# Mutations in a minibinder against a Sphingomonas OmpA family protein

The target is an OmpA family protein from Sphingomonas, possibly a single domain of it.

Target sequence: MLLAMLMLQLAAPEGVTMVFFDWGKTEISRDSEATLEKVVQDYRANRAPLLLTGHSDRSGPSGANLQSSRQRAQIVADYLASKGVPRSAMTIEGRGEEAPIIATEDGVREVQNRRVEIRRR

Starting binder sequence: SKEEEENRRFLRNFKKQIKENPKEFEEFVKEMKKRGKKNLDKLIAIAKKILEAEEDDLDVKSLGISEQDFVNFYMFVQDWPDFLDELRRRLLQ

This is the structural model for those sequences.
Amino acid sequence: MLLAMLMLQLAAPEGVTMVFFDWGKTEISRDSEATLEKVVQDYRANRAPLLLTGHSDRSGPSGANLQSSRQRAQIVADYLASKGVPRSAMTIEGRGEEAPIIATEDGVREVQNRRVEIRRR
Amino acid sequence: SKEEEENRRFLRNFKKQIKENPKEFEEFVKEMKKRGKKNLDKLIAIAKKILEAEEDDLDVKSLGISEQDFVNFYMFVQDWPDFLDELRRRLLQ
């Protein structure tokens, strides 16, 4: 799991940071806190507004996937706010299951699709 | 509606999985408590409502839970299959 998440971050489009969620917490996964600290440091240096886009896998109800993807983005935003990023600098959206990193059939779980993407604007 | 049908299917599947794996679900709850899962007591209460409900009452409205409670519960149990995979790995070692 950890190695696969690191490899996804290395393959991310330029300027996109990926944040993953660990099972056992409703919050941010094991090593994503270090990633978010870098996001905070970059914000302090450039003060560029951030777009946070939540995603889900295709397991479970599609409506709940849409709402949970937005809620994941909100969780990341709350974390960044606690570290000093103003809420006015962040825009939040949820895409549900519509933009998977790993294409799956309907109903299939994929932890790596359950993520928040952070872009500087 | 399609959303209501999808929610009912999810609730039905969850109820079946827990009834078939009650000890494993207890281990899942213990692990969530150990990891400090917020609002765990409320999530467990929702699980109990689902387990006790009649088949015809397995929907969000009939269970008397809010849409936000349902989303929070859904996010909580999304980790259940990952936990079973992790538990299986431990037993193989």

Every structure and every change in binding described here is a computed prediction, not a measurement.

## Glutamine in place of Glu31

Glu31, in the binder's second helix, lies against the target's Trp23. Judged against the starting design, glutamine is predicted to improve binding, and this candidate becomes the working design. Gln31 makes no steady target contact here, so the contacts do not explain the gain. Removing a charge beside an aromatic ring may help.

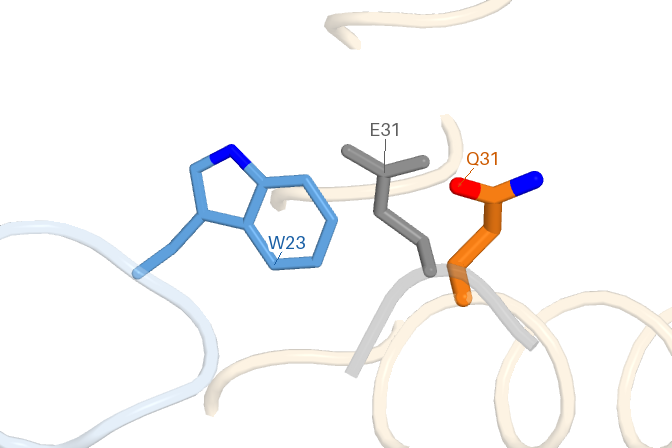
Glutamine (orange) in place of Glu31 (gray), near the target's Trp23 (blue). Each close-up shows one of several predicted models, with close polar atoms joined by dashes; the text follows the consensus of the predictions, so the two can differ.

## Serine in place of Asp59

Asp59 sits in a binder loop with no steady hold on the target. With serine there, the modelled interface is about as strong as before, and the mutation is not kept. Serine makes no steady contact either, which probably explains the indifference.

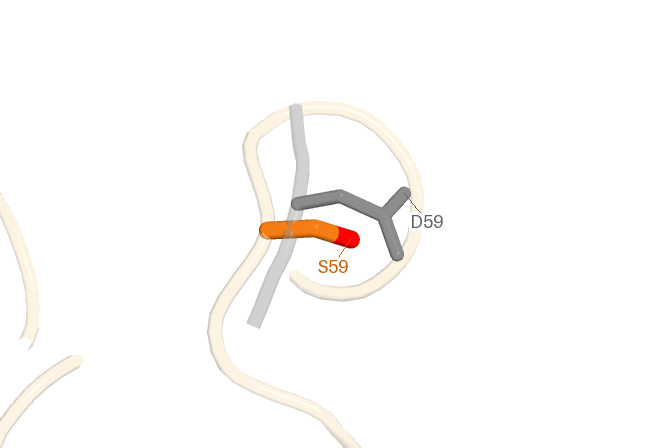
Serine in place of Asp59, with no target residue near enough to draw.

## Valine in place of Phe70

Phe70, in the binder's fourth helix, only grazes the target's Pro61 and Ala64. Bearing valine, the binder is predicted to bind far less strongly, and the candidate is dropped. No reliable bound arrangement emerges. Such light contact hardly explains the loss; the ring may support the binder's own packing, and β-branched valine is also less suited to a helix.

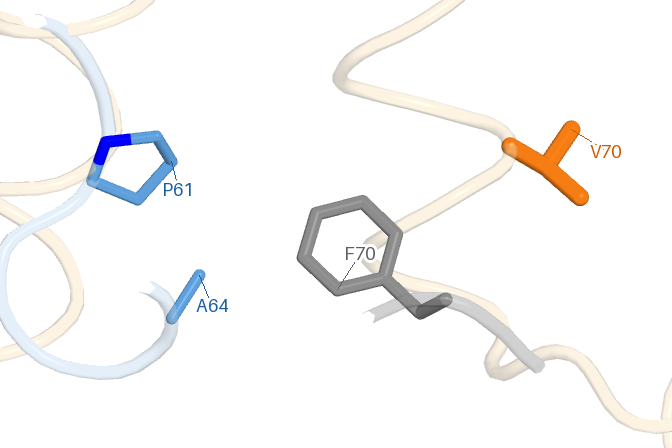
Valine in place of Phe70, laid onto the earlier pose beside the target's Pro61 and Ala64.

## Asparagine in place of Tyr74

The binder's Tyr74, also in the fourth helix, covers the target's Gly60, Pro61, Ala64 and Asn65, and hydrogen-bonds to Asn65 and the Ser59 backbone. For predicted binding, asparagine is harmful, so tyrosine stays. Asn74 touches Ala64 and hydrogen-bonds to the target's Asn65 and Ser68, while the binder's Phe10 and Phe70 gain contacts nearby. A small polar group probably covers this largely nonpolar patch too poorly.

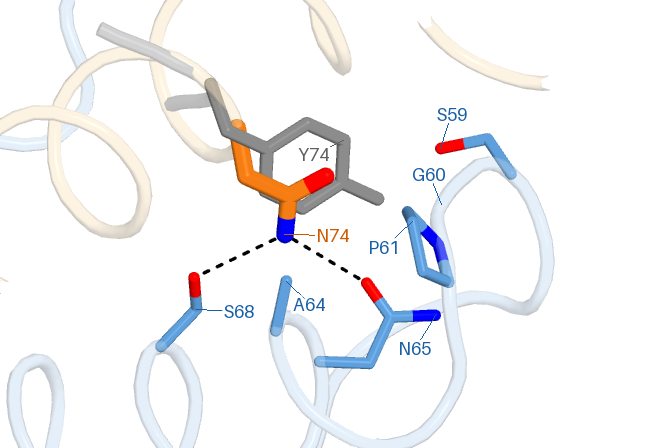
Asparagine in place of Tyr74, with the target's Ser59, Gly60, Pro61, Ala64, Asn65 and Ser68.

## Glutamate in place of Gln78

Gln78, a turn further along the binder helix, hydrogen-bonds to the target's Arg72. The prediction places glutamate far below the working design, and it is discarded. Glu78 forms a salt bridge with Arg72 and touches the target's Lys25, which looks favorable. However, the target's Asp57 is also close, and an acid that cannot donate hydrogen bonds may fit this site worse than an amide.

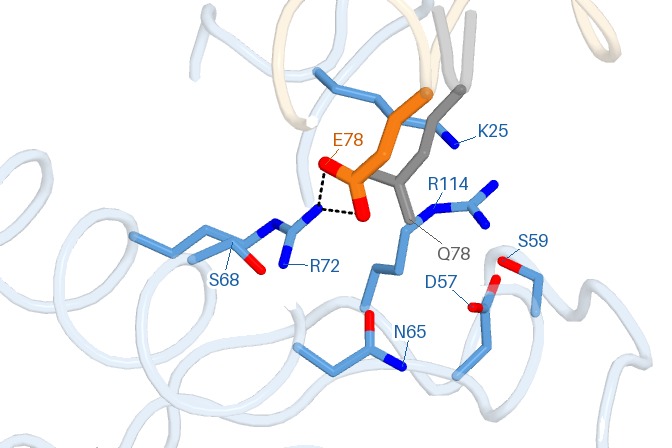
Glutamate in place of Gln78, among target residues including Lys25, Asp57, Ser59, Arg72 and Arg114.

## Alanine in place of Val71

The binder's Val71 rests on Gln67 and Ser68 of a target helix. The alanine variant shows a large predicted loss of affinity and is set aside. The model cannot place it on the target with confidence. A lone methyl group is probably too small to fill the space between the helices.

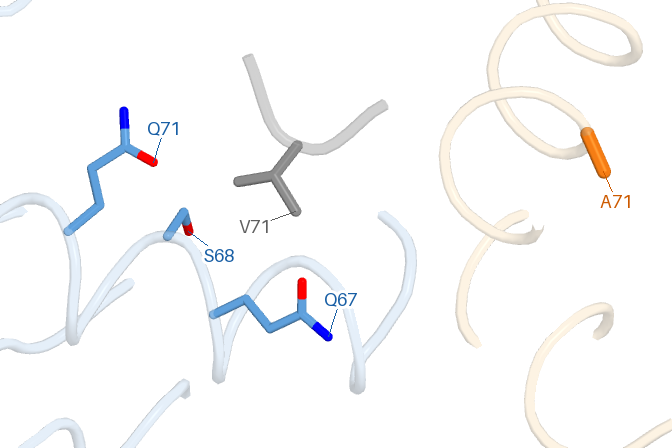
Alanine in place of Val71, laid onto the earlier pose beside the target's Gln67, Ser68 and Gln71.

## Alanine in place of Phe10

Phe10, in the binder's first helix, packs against the target's Pro61. Compared with the working design, alanine confers greatly diminished predicted binding, and phenylalanine is retained. The complex has no dependable pose. Aromatic rings pack well on proline, and losing this one probably removes an anchor, perhaps also loosening the binder's core.

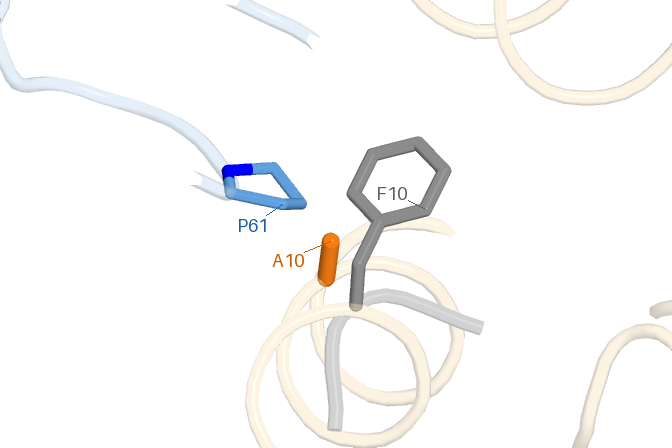
Alanine in place of Phe10, near the target's Pro61.

## Glutamine in place of Glu67

The binder's Glu67, in the fourth helix, just brushes the target's Gln67. Under this mutation the interface is expected to be neither stronger nor weaker, so the working design stands. The new glutamine settles against the target's Gln67, while the binder's Arg35 loses its hydrogen bond to the target's Trp23 backbone. The charge at this peripheral position seems to matter little.

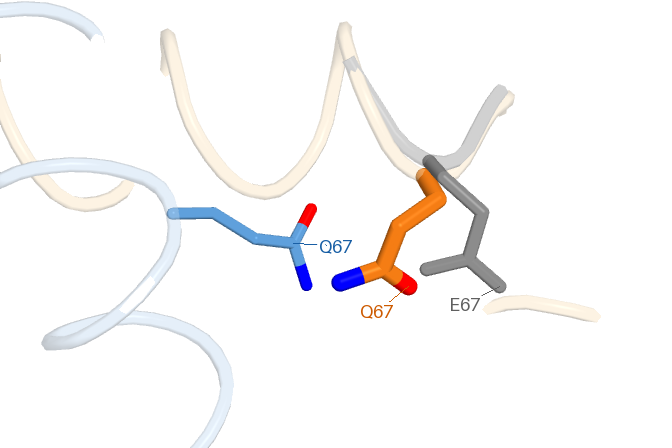
Glutamine in place of the binder's Glu67, beside the target's Gln67.

## Methionine in place of Asn7

Asn7, in the binder's first helix, makes glancing contact with the target's Pro61. With methionine, the binder is modelled to bind much less strongly, and the candidate is rejected. Met7 touches Pro61 just as lightly, and the binder's Gln31 and Tyr74 even gain packing. The contacts leave this loss unexplained.

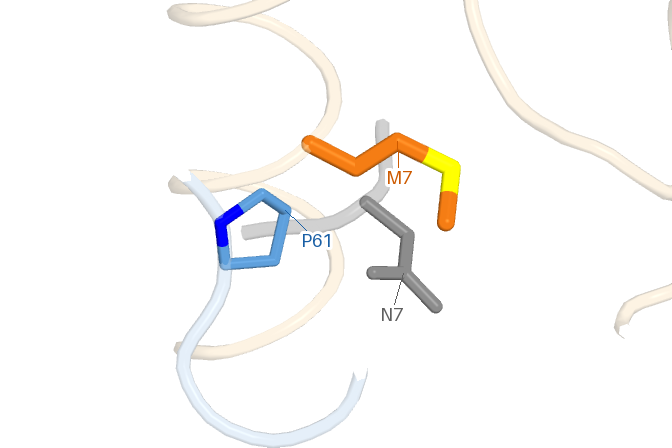
Methionine in place of Asn7, near the target's Pro61.

## Proline in place of Met75

Met75 reaches from the binder's fourth helix across the target's Thr26, Ser68, Gln71 and Arg72. Proline is very harmful to predicted binding and is not adopted. No convincing complex forms in the model. The long packing side chain is gone, and proline, which lacks a backbone NH, probably also distorts the main binding helix.

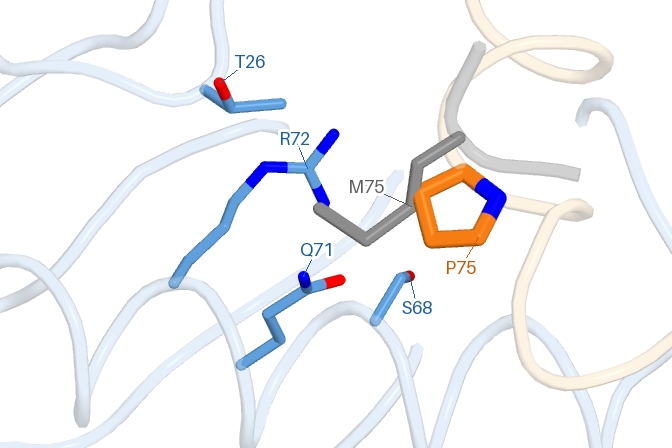
Proline in place of Met75, with the target's Thr26, Ser68, Gln71 and Arg72.

## Arginine in place of Glu6

Glu6, in the binder's first helix, touches the target's Pro61 and hydrogen-bonds to both the side chain and backbone of Ser62. Arginine falls far below the working design in predicted binding, and glutamate stays. Arg6 instead forms salt bridges with the target's Glu97 and Asp106, close to the like-charged Arg58. Elsewhere, the binder's Met32, Gln68 and Val71 lose contacts. Target Ser62 lies at the start of a helix, where exposed backbone NH groups favor an acid, so the likely cost is losing that cap.

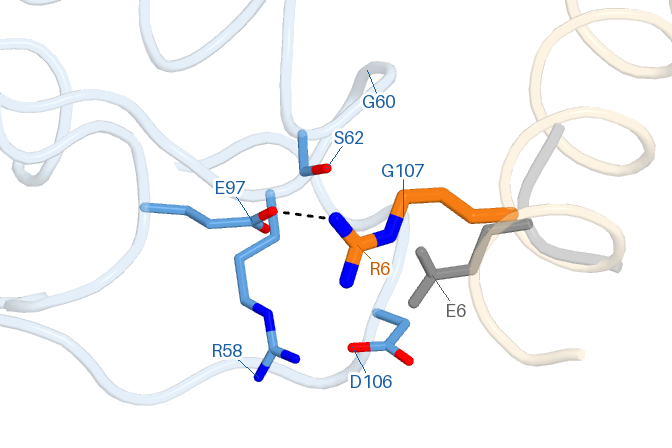
Arginine in place of Glu6, with the old binder laid onto the new pose, near the target's Arg58, Ser62, Glu97 and Asp106.

## Methionine in place of Arg35

Arg35, in the binder's second helix, packs on the target's Trp23 and Lys25. It hydrogen-bonds to the Trp23 backbone and, through its own backbone, to Lys25. The methionine variant shows a predicted affinity loss and is left behind. Met35 preserves the packing and the Lys25 bond but loses the bond to Trp23. Arginine's charged, hydrogen-bonding tip apparently adds something that length alone cannot.

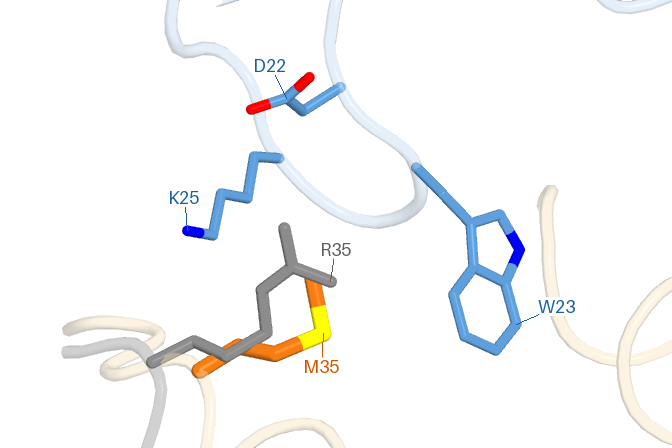
Methionine in place of Arg35, with the target's Asp22, Trp23 and Lys25.

## Lysine in place of Glu6

The binder's Glu6 still lies against the target's Pro61 and holds Ser62 by side chain and backbone. Judged against the working design, lysine sharply diminishes predicted binding and is not carried forward. Lys6 keeps the Pro61 contact and a hydrogen bond to Ser62, and adds salt bridges to the target's Glu97 and Asp106. It gives up the backbone bond, which the binder's Glu3 takes over, and the binder's Gln68 and Asn72 release the target's Gln71. As with arginine, the new salt bridges seem to come at the price of a shifted interface.

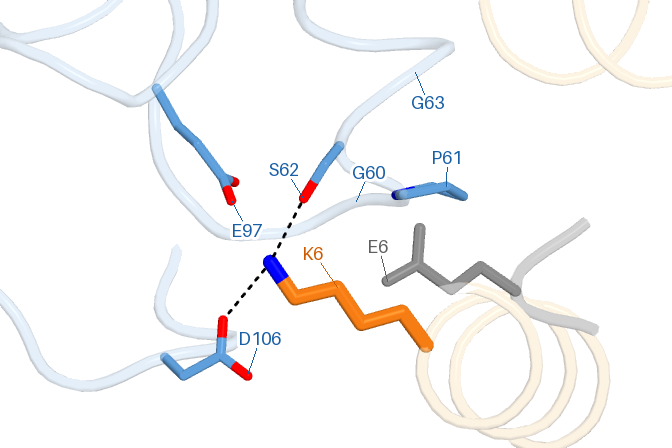
Lysine in place of Glu6, near the target's Pro61, Ser62, Glu97 and Asp106.

## Glycine in place of Pro81

Pro81, in the binder's fourth helix, packs against Arg109 in a target loop. With glycine, the interface is predicted to become stronger, and this candidate is the new working design. The Gly81 backbone hydrogen-bonds to Arg109, and the binder's Asn7 and Phe28 gain packing on the target's Pro61 and Trp23, respectively. Removing the rigid ring may let the backbone settle closer to the arginine.

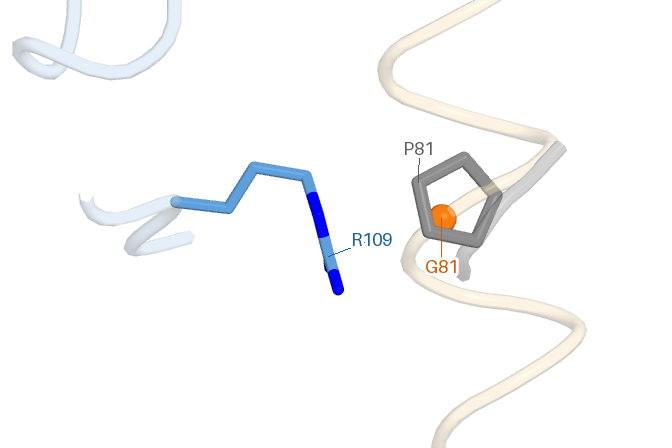
Glycine in place of Pro81, beside the target's Arg109.

## Aspartate in place of Met75

The binder's Met75 now packs on the target's Ser68 and Arg72. Bearing aspartate, the binder is expected to bind far less strongly, so methionine remains. Asp75 hydrogen-bonds to Ser68 but loses the packing. The binder's Gln78 also loses its bond to the target's Arg72, and Tyr74 its bonds to the target's Ser59 and Gly60. Together with proline, this suggests that the site needs a long nonpolar side chain, despite the nearby positive charge.

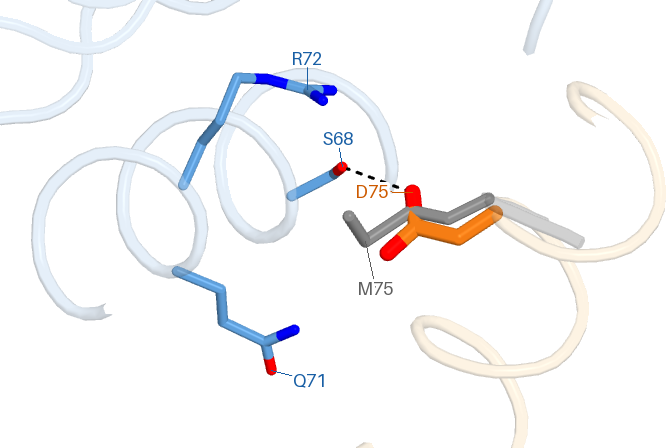
Aspartate in place of Met75, with the target's Ser68, Gln71 and Arg72.

## Lysine in place of Phe28

Phe28, in the binder's second helix, packs on the target's Trp23. Lysine is detrimental to modelled binding and is not kept. Lys28 scarcely reaches the tryptophan, and the binder's Phe83 loses its contact with it too. A flexible, charged side chain probably unsettles the aromatic cluster around Trp23.

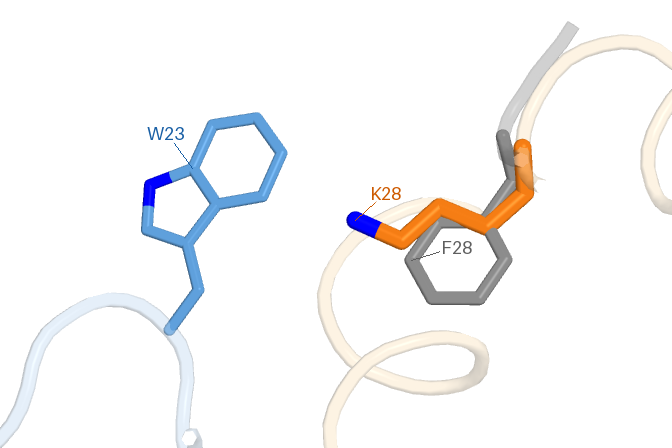
Lysine in place of Phe28, near the target's Trp23.

## Aspartate in place of Val71

The binder's Val71 continues to sit on the target's Gln67 and Ser68. The prediction puts aspartate far below the working design, and valine stays. As with alanine, the binder cannot be placed reliably. Aspartate is near valine in size, but burying its charge is likely costly, so the site seems to need both bulk and nonpolar character.

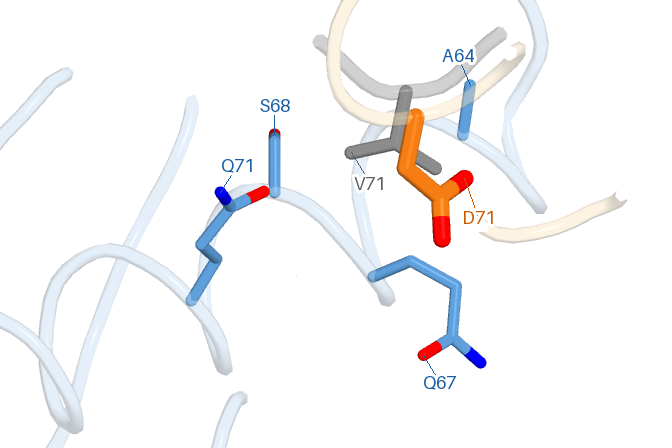
Aspartate in place of Val71, with the target's Ala64, Gln67, Ser68 and Gln71.

## Valine in place of Glu6

In the working design, the binder's Glu6 retains its Pro61 packing and Ser62 hydrogen bonds on the target. The valine variant gives a large predicted drop in affinity and is discarded. Val6 touches Pro61 but bonds to nothing, and the binder's Phe10 loses its Pro61 contact. Positive charge therefore seems not to be the whole problem here: arginine, lysine and valine all lack glutamate's bond to the Ser62 backbone.

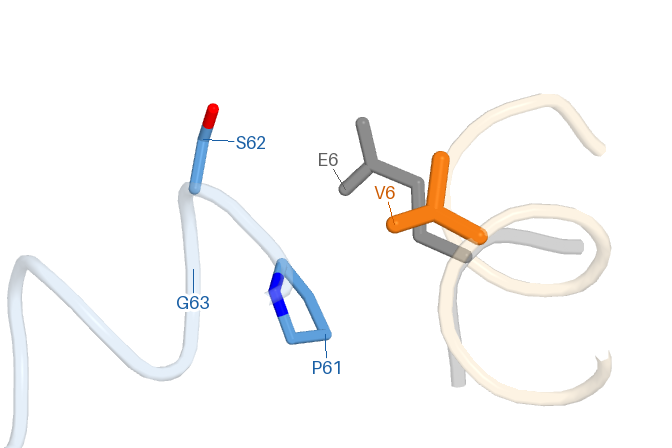
Valine in place of Glu6, with the target's Pro61, Ser62 and Gly63.

## Leucine in place of Tyr74

The binder's Tyr74 covers the target's Gly60, Pro61, Ala64 and Asn65, and now hydrogen-bonds to Ser59, Asn65 and the Gly60 backbone. Judged against the working design, leucine confers improved predicted binding and is carried forward. Leu74 packs on Gly60 and Ala64 without hydrogen bonds. The binder's Phe10 gains contact with Gly60 and Phe70 with Ala64, while Phe28 leaves the target's Trp23. Asparagine allowed similar gains nearby yet fared worse, so leucine's own nonpolar packing is the likelier advantage.

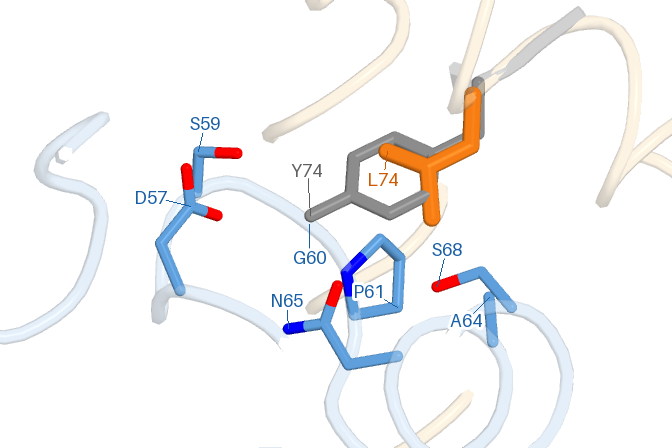
Leucine in place of Tyr74, among target residues including Ser59, Gly60, Pro61, Ala64 and Asn65.

## The resulting design

The best design carries glutamine in place of Glu31, leucine in place of Tyr74 and glycine in place of Pro81. Its interface is confidently modelled, and its predicted binding is far better than that of the starting design.

Final binder sequence: SKEEEENRRFLRNFKKQIKENPKEFEEFVKQMKKRGKKNLDKLIAIAKKILEAEEDDLDVKSLGISEQDFVNFLMFVQDWGDFLDELRRRLLQ

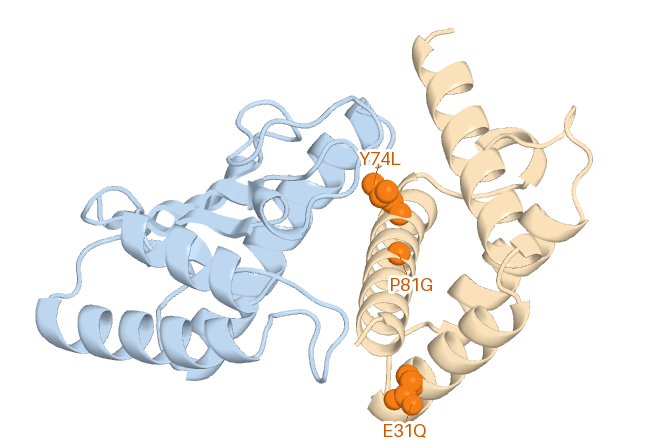
The final complex, with the target in pale blue, the binder in pale orange and the mutated side chains as orange spheres.

## What the target wants from a binder

The predictions favor nonpolar packing along the target's Gly60 to Arg72 stretch. The binder's Phe10 and Phe70 meet Pro61, Leu74 covers Gly60 and Ala64, Val71 rests on Gln67 and Ser68, and Met75 reaches Arg72. Shrinking these side chains to alanine or valine, making them polar or introducing proline is disfavored wherever tried, although leucine outdoes the larger tyrosine at binder position 74.

The favored polar contacts are specific. Binder position 6 prefers glutamate, which caps the target helix at Ser62. Position 78 prefers neutral glutamine, which in the final model bonds to the target's Asp57, Ser59 and Arg72. Asn7 is also worth keeping, though the reason is unclear.

Around the target's Trp23, the predictions favor phenylalanine at binder position 28, arginine at 35 and glutamine at 31, which packs on the ring in the final model. Beside the target's Arg109, they favor glycine at binder position 81, with the binder's untested Asp82 and Asp85 supplying salt bridges. Binder positions 59 and 67 tolerate the mild changes tried. Avoid trading existing packing or hydrogen bonds for a salt bridge, since the candidates that do so at positions 6 and 78 are predicted to bind much more weakly.